Side-chain changes in an antibody Fv modelled against Bacillus subtilis YjpA

This site on the uncharacterized Bacillus subtilis protein YjpA poses a problem of mixed chemistry. A helix bearing acidic, basic and amide side chains lies beside a largely nonpolar strand, and an antibody Fv must cover both while compensating the polar groups it takes out of water.

Target sequence: MYTYLMLTMRTEKFNQEHVAGHYEFLDRLQAEKRLKMFGPFSDATGGAYVIEADSLEEAAEIGHADPLVASGSSELTIKEWKLKK

Starting Fv: VH: EVQLLESGGGLVQPGGSLRLSCAASGFTVIEYIMSWVRQAPGKGLEWVSSILEFSDDTYYADSVKGRFTISRDNSKNTLYLQMNSLRAEDTAVYYCARVLYGVPLWNNDDDVWGQGTTVTVSS VL: QAVLTQPASLSASPGASASLTCTLRSGIDVGYKIIYWYQQKPGSPPQYLLRYLSDSDKQQGSGVPSRFSGSKDASANAGILLISGLQSEDEADYYCMIFPPIILVFGGGTKLTVL

This is the structural model for those sequences.
Amino acid sequence: MYTYLMLTMRTEKFNQEHVAGHYEFLDRLQAEKRLKMFGPFSDATGGAYVIEADSLEEAAEIGHADPLVASGSSELTIKEWKLKK
Amino acid sequence: EVQLLESGGGLVQPGGSLRLSCAASGFTVIEYIMSWVRQAPGKGLEWVSSILEFSDDTYYADSVKGRFTISRDNSKNTLYLQMNSLRAEDTAVYYCARVLYGVPLWNNDDDVWGQGTTVTVSS
Amino acid sequence: QAVLTQPASLSASPGASASLTCTLRSGIDVGYKIIYWYQQKPGSPPQYLLRYLSDSDKQQGSGVPSRFSGSKDASANAGILLISGLQSEDEADYYCMIFPPIILVFGGGTKLTVL
């Protein structure tokens, strides 16, 4: 299991109708114990969440199921994050 | 102490308008998704509207869409509900609420509700 | 079909337990939903009790007695509020809720009578 930062920045196609679906997507990640943290940016340009996955390919598969990403409302950027404590 | 205090309810004729206020203390309103919930006499709880944290994105129940507007004033730490074209079925106690998403892994805070303010729409 | 279904009323004796159900409609899996519970006494606002996703992922409201607890019945697709050691002050309406934080969908409420 590796840690991935999932950045979801709003595009010109952003439509708030998909935000509720984004929280339903987070519900699944939370229930599967993959979701480590999440939240919006204070400037309203987007948000981020952190997940555990076995590979970048799996993280991408997960992240593209997000209604914000699938609708084009947000653009997904994924980084494997080697966290320090 | 985290608190919410509603005001602005009253008696109004059908077609009239009211503006409800919800003063928050103990937390910063813009940092949370805030909601209005109402309860008609002898009835259950009905979600009315929500506003997203850090943005102007707003959501409304179908029964109030186009008539009600949720907003906030960050300088006063206050949530508002502007109610226009009021109908008899809008008669209810109106609560503001801070309902939190998540469980103890990221969020161990309580949901918070105000005491409510009564709106009566009657001829 | 209502999203959340609660029985309209339930009666139980002091000292006994009450099990209040909150059934999700077909197509919504209770296993993925955080179920929120509220108590409301006549003339008062709703009071937050707890929220429950699983035994490892739950939150008890501040000052809410441990005799209030959440669970789920997956075979019935339902959230459960268990109140043990019933006291007369537990007589109230109880609401379940899902889909926070954007949309709040409430059950119709259960009136619990303690006799």

All structures and effects on binding come from computational prediction, so they are presumably reasonable estimates, but none has been measured. Binder residues carry the label VH or VL, and unlabelled residues belong to the target. Numbering runs sequentially along each chain and follows no antibody scheme. Each variant is built on and compared with the incumbent, the best design so far.

The first variant is VH D57L + VH L105N + VL Y32R. VH D57 forms a salt bridge with R10 and touches Q16, VH L105 has no lasting contact, and VL Y32 rests on R28 and A31. The variant ranks level with the start and is set aside. The leucine meets F14 and Q16, while the arginine brings its positive charge close to R28. New nonpolar contact may offset the poorer electrostatics.

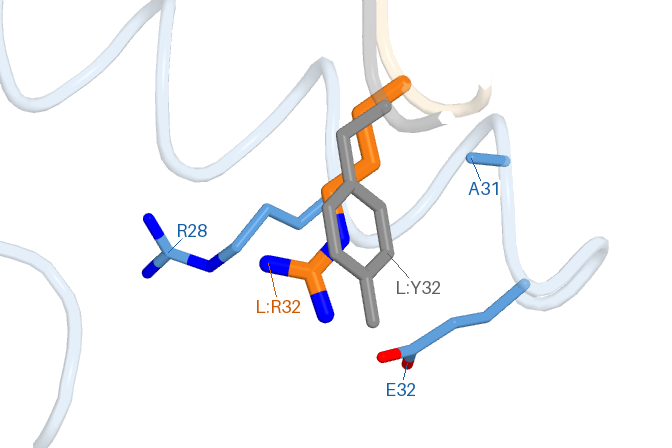
VL Y32R beside R28, A31 and E32, with the old side chain in gray, the new one in orange and target residues in blue. In every panel, a dashed line is a polar contact in that particular model; the text follows the consensus of the predictions, so the two can differ.

In VH T58Q + VH W106Q + VL G31F, the original threonine makes a backbone hydrogen bond to Q16, the tryptophan covers K36, M37 and F38, and the glycine grazes A31. The ranking is essentially unchanged, and the start remains the incumbent. VH Q58 keeps the backbone bond, VH Q106 leaves the strand, and VL F31 lies against A31. The tryptophan seems dispensable, or its loss is compensated.

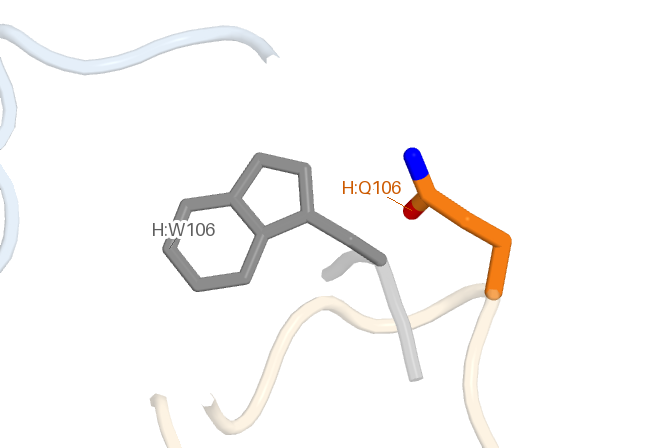
VH W106Q, with the old binder superposed on the new pose and no target residue near enough to draw.

VH D57I + VH V103F replaces the aspartate paired with R10 and a valine that only brushes Q30. It ranks neither higher nor lower and is not kept. The isoleucine touches Q16, and the phenylalanine reaches Q30, L35 and F38. However, the Fv repositions, and VH T58 and VH Y59 lose their hydrogen bonds to Q16, which may cancel the added packing.

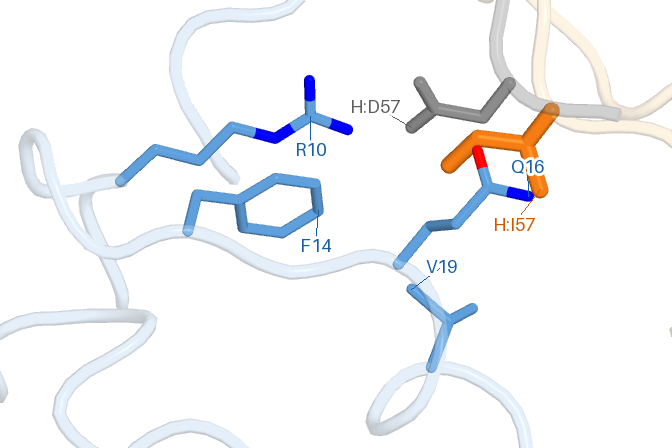
VH D57I among R10, F14, Q16 and V19.

VH D57I + VL P101E removes the same salt bridge along with a proline lying against Y23. This variant ranks higher and becomes the incumbent. VH I57 contacts Q16, while VL E101 lies along A20 and E24 and makes a backbone hydrogen bond to E24. VL K33 also gains a salt bridge with E24. Better seating of VL on the helix is a plausible cause, although neither change is tested alone.

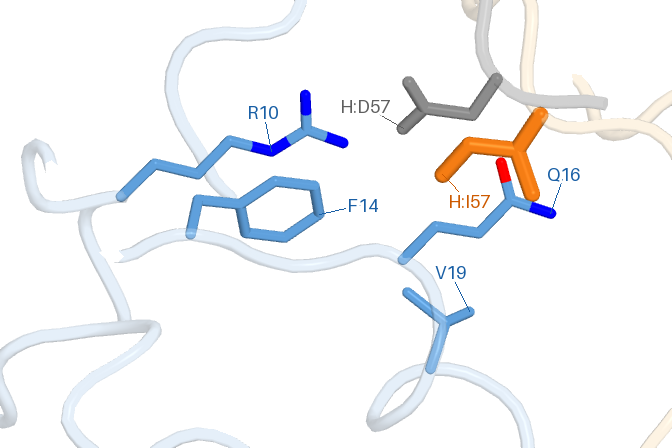
VH D57I in this variant, shown with R10, F14, Q16 and V19.

Next comes VH V103F + VH N107E + VL F99R. In the incumbent, VH V103 has a backbone hydrogen bond to Q30, VH N107 has no persistent partner, and VL F99 skims E24 and D27. The result ranks slightly better, and all three changes are carried forward. VH F103 spreads over Q30, L35, K36 and F38, and VH G102 now supplies a backbone bond to Q30. The other new residues hardly engage the target, so the ring's fit between helix and strand is the most visible, though unproven, explanation.

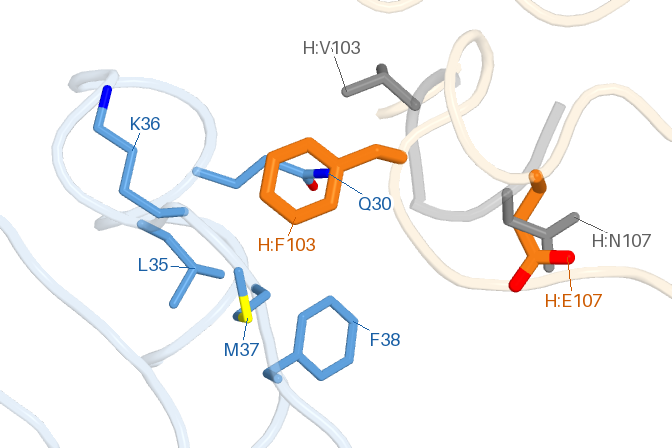
VH V103F + VH N107E with Q30, L35, K36, M37 and F38.

VH I57G + VH F103Y alters the isoleucine on Q16 and that newly placed ring. The pair ranks worse. Glycine scarcely reaches Q16, the tyrosine retains only F38, and VL K33 loses its salt bridge with D27. A hydroxyl may be awkward in this largely nonpolar spot, but the missing isoleucine could also be responsible.

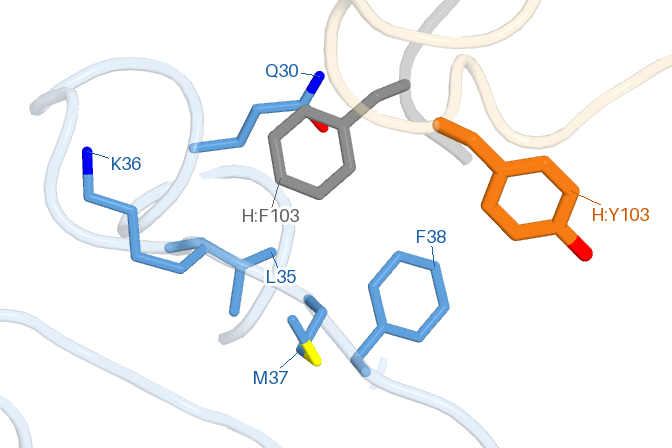
VH F103Y beside Q30 and the segment from L35 to F38.

VH F103I + VH W106Y exchanges the same phenylalanine and a tryptophan that by now has no stable hold on the target. The variant ties with the incumbent, which stays. Isoleucine preserves the contacts with Q30, L35, K36 and F38, and the tyrosine remains unengaged. Aromaticity at VH 103 thus appears unnecessary if a nonpolar side chain covers the same surface.

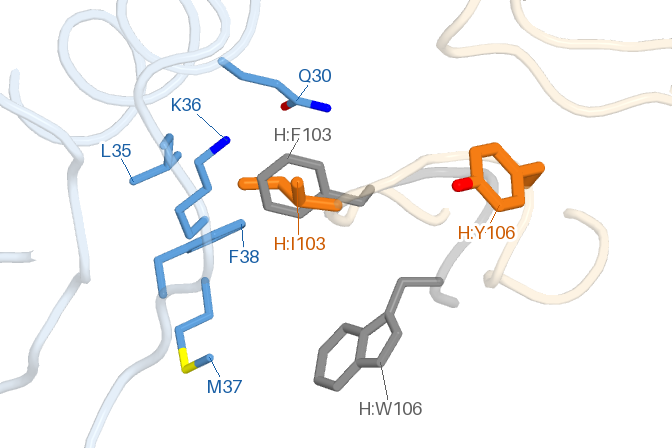
VH F103I + VH W106Y with Q30, L35, K36, M37 and F38.

VH D110E + VL I35V makes conservative changes at two residues without sustained target contact. It ranks slightly higher and takes over as incumbent. Neither new side chain engages the target, so the contacts do not explain the gain.

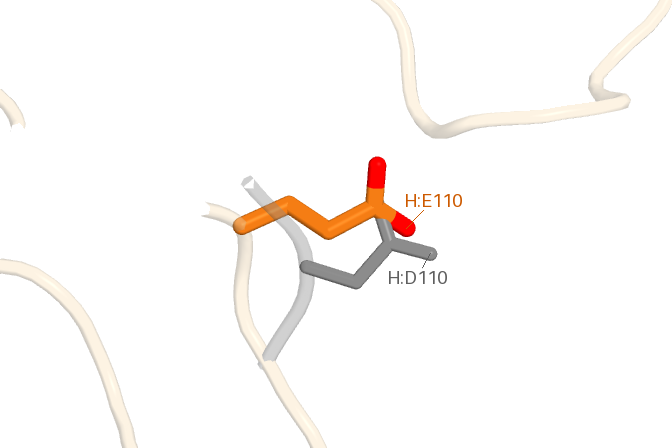
VH D110E, with no target residue close enough to be shown.

VH T58S + VL I34N concerns the threonine whose backbone bonds to Q16 and an isoleucine at the fringe of Q30. The ranking holds steady, and the changes are not adopted. The serine loses that bond, the asparagine stays marginal, and VH Y101 loses hydrogen bonds to Y23 and D27. New contacts of VH W106 with F38 and VL I102 with A20 may compensate.

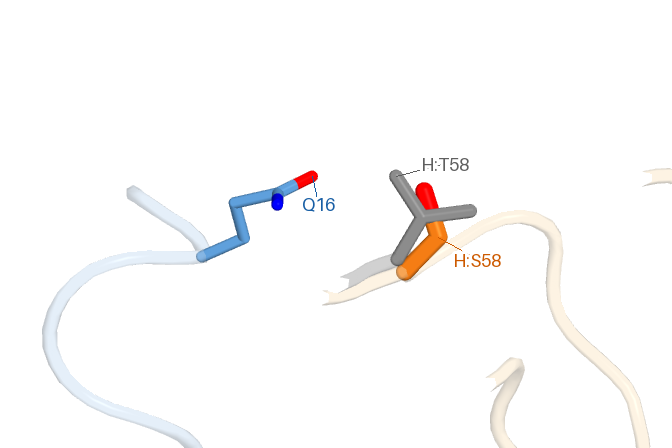
VH T58S next to Q16.

In VH G102L + VH F103L, the glycine being replaced lightly touches Q30 and F38, and the phenylalanine now spans Q30, L35, K36, M37 and F38. This combination ranks lower. VH L102 contacts L26, D27, Q30 and F38, but VH L103 keeps only M37 and F38, and VH Y101 loses F38. Added bulk at VH 102 may displace its neighbours.

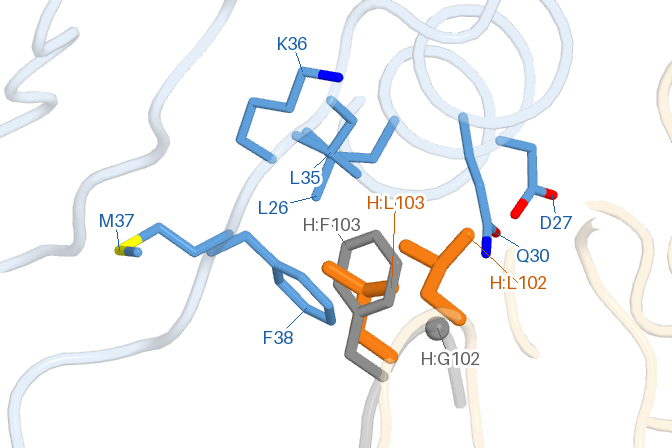
VH G102L + VH F103L with L26, D27, Q30 and the segment from L35 to F38.

VH Y101F + VL E101G trims two side chains. The tyrosine lies against Y23, D27 and F38 and hydrogen-bonds to D27 and the Y23 backbone, while the glutamate contacts A20 and E24. The variant ranks about equal, leaving the incumbent in place. VH F101 still meets Y23, and VL G101 keeps the backbone bond to E24. The ring and that backbone bond may therefore matter more than the hydroxyl or the carboxylate.

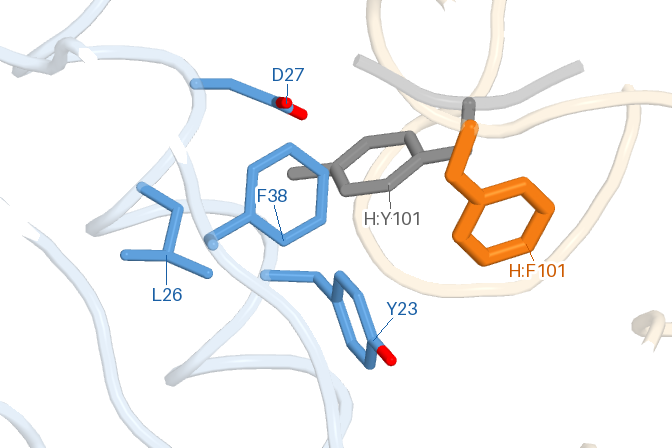
VH Y101F among Y23, L26, D27 and F38.

VH E53P + VL Y32E + VL S54D changes a glutamate on P40, the tyrosine over R28 and A31, and a serine hydrogen-bonded to target K33. It ranks worse than the incumbent. VL D54 forms a salt bridge with target K33 and VL E32 keeps both neighbours, but the proline nearly loses P40 and VL L53 leaves A31. The new charge pair apparently cannot repay the lost packing or the backbone constraint of proline.

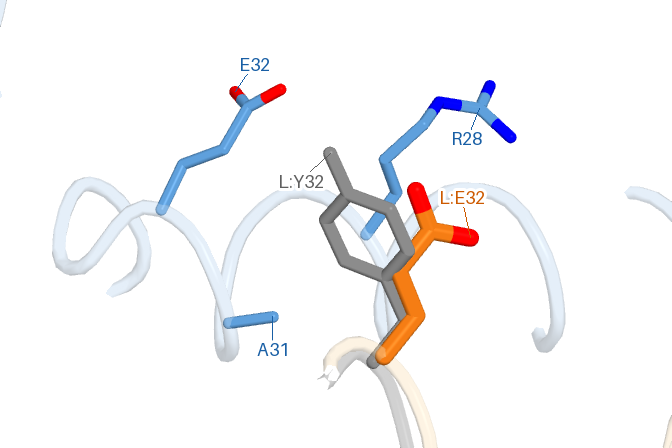
VL Y32E beside R28, A31 and E32.

VL K33Y + VL E101Y puts tyrosines in place of the lysine that bridges E24 and D27 and the glutamate along A20 and E24. The variant ranks far lower. VL Y33 makes only glancing contact with the two acids, whereas VL Y101 still touches A20 and hydrogen-bonds to E24. VH F103 also loses L35, M37 and F38. Removing the positive charge from this acidic patch is a likely cause, though it is not isolated.

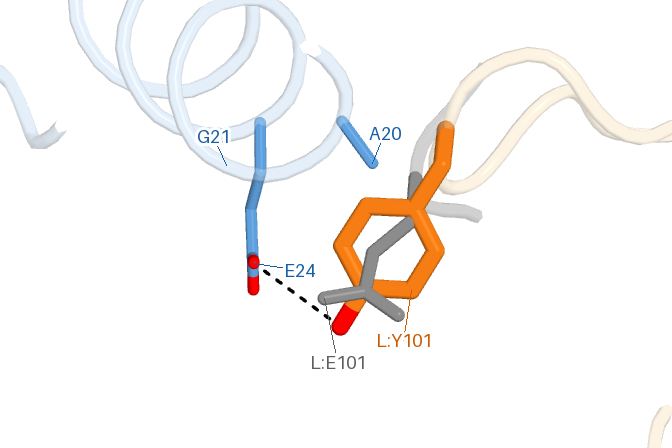
VL E101Y with A20, G21 and E24.

VH I57T + VH Y101V shrinks the isoleucine, now on Q16 and V19, and the tyrosine set against Y23, D27 and F38. Together the changes rank much worse. Threonine keeps only Q16 and valine only F38, and the backbone bond from VH T58 to Q16 disappears. Valine is probably too short to reach the helix as a ring does, and the loss of V19 may add to the cost.

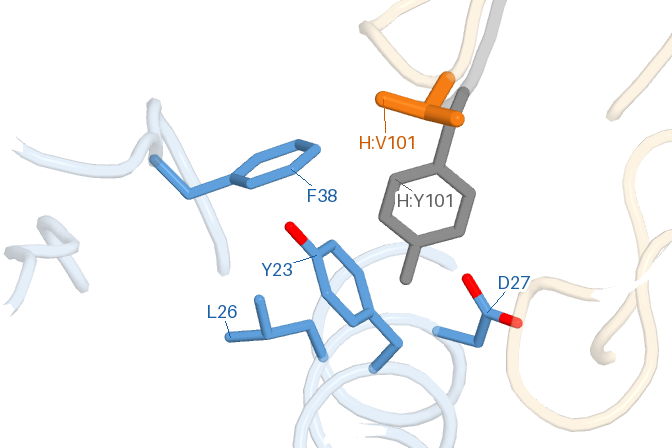
VH Y101V with Y23, L26, D27 and F38.

VH I57L + VH F103V + VL Y32R changes the residues covering Q16 and V19, the surface from Q30 to F38, and R28 and A31, respectively. The resulting design ranks far lower. The Fv settles differently, with VH V103 off the target, VH L57 on Q16 alone and VL R32 on A31 alone. Because the same leucine and arginine are tolerated in the first variant, loss of the phenylalanine is the leading suspect, although the backgrounds differ.

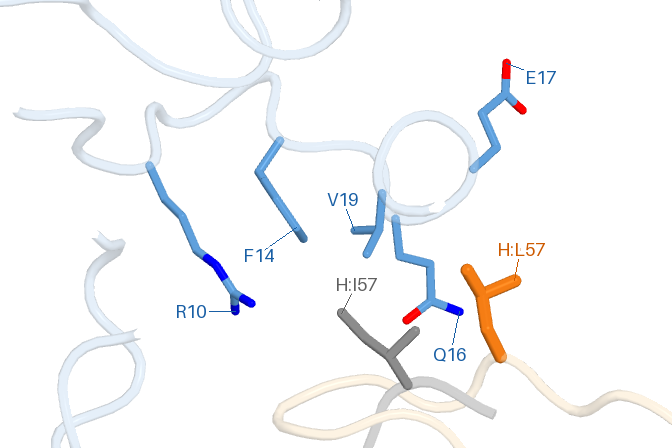
VH I57L among R10, F14, Q16, E17 and V19.

VH E53M + VL I34L replaces the glutamate against P40 and the isoleucine at the edge of Q30. It ranks lower. Methionine keeps P40 and the leucine finds no regular partner, while VH F103 loses M37 and VL L53 loses Q30. Other contacts are gained, so the interface offers no clear explanation.

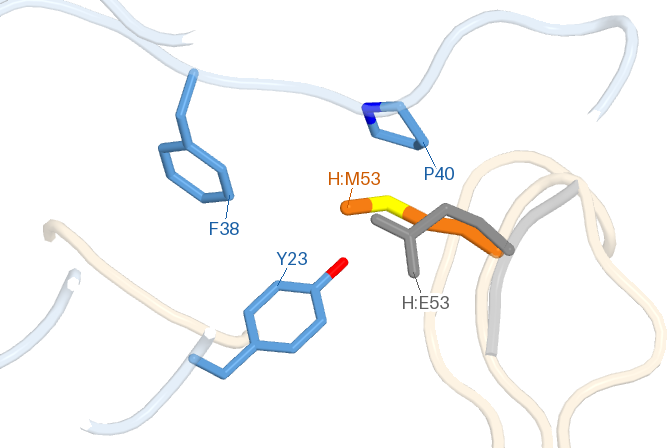
VH E53M near Y23, F38 and P40.

VH Y101S + VL L53N substitutes small polar residues for the tyrosine on Y23, D27 and F38 and a leucine on Q30 and A31. A much worse ranking follows. Serine hardly reaches D27 and F38, and asparagine retains only A31. As with valine at VH 101, the missing ring is a probable cause, here perhaps compounded by poorer coverage of Q30.

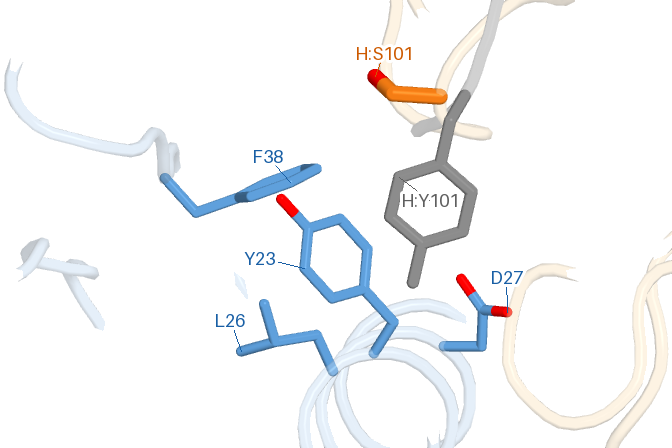
VH Y101S beside Y23, L26, D27 and F38.

VH L52P + VH G102L + VH F103L alters a leucine that skims V19 and Y23, the glycine near Q30 and F38, and the phenylalanine spanning helix and strand. This variant ranks far worse. Proline contacts Y23 and VH L102 again lies on L26, D27, Q30 and F38, but VH L103 is left with a backbone bond to Q30. VH Y101 and VH T58 lose their hydrogen bonds. Proline may distort its loop, adding to the apparent cost of the two leucines.

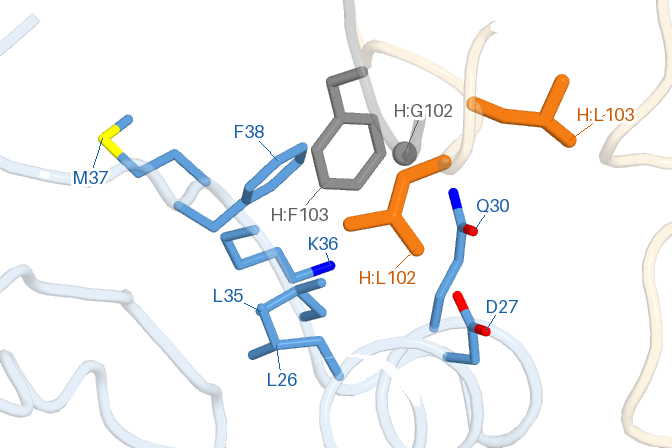
VH G102L + VH F103L in this variant, with L26, D27, Q30 and L35 through F38.

The best design overall is the incumbent established by VH D110E + VL I35V. Relative to the start it carries VH D57I + VH V103F + VH N107E + VH D110E + VL I35V + VL F99R + VL P101E. It ranks far higher than the start, and its interface is predicted with confidence.

Final Fv: VH: EVQLLESGGGLVQPGGSLRLSCAASGFTVIEYIMSWVRQAPGKGLEWVSSILEFSDITYYADSVKGRFTISRDNSKNTLYLQMNSLRAEDTAVYYCARVLYGFPLWENDEDVWGQGTTVTVSS VL: QAVLTQPASLSASPGASASLTCTLRSGIDVGYKIVYWYQQKPGSPPQYLLRYLSDSDKQQGSGVPSRFSGSKDASANAGILLISGLQSEDEADYYCMIRPEIILVFGGGTKLTVL

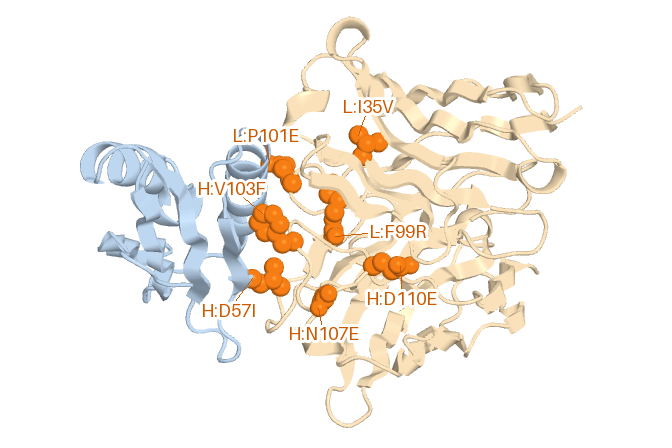
The final complex, with the target in pale blue, the binder in pale orange and side chains that differ from the start as orange spheres.

The predictions favor a binder that spans helix and strand with the third hypervariable loop of VH. At VH 101 they favor an aromatic ring against Y23, with tyrosine also bonding to D27. At VH 103 they favor phenylalanine or isoleucine over Q30, L35, K36 and F38, with glycine at VH 102 leaving room for both neighbours. Along the helix, the preferred arrangement has lysine at VL 33 facing E24 and D27, a backbone hydrogen bond from VL 101 to E24, and isoleucine at VH 57 on Q16 and V19. VL Y32 and VL L53 cover the end of the helix, and VH E53 sits on P40.

Because the changes come in groups, these assignments remain inferences. With that limit, predicted binding is best preserved by avoiding small side chains at VH 101, bulk at VH 102, valine, leucine or tyrosine at VH 103, proline at VH 52 or VH 53, and loss of the positive charge at VL 33.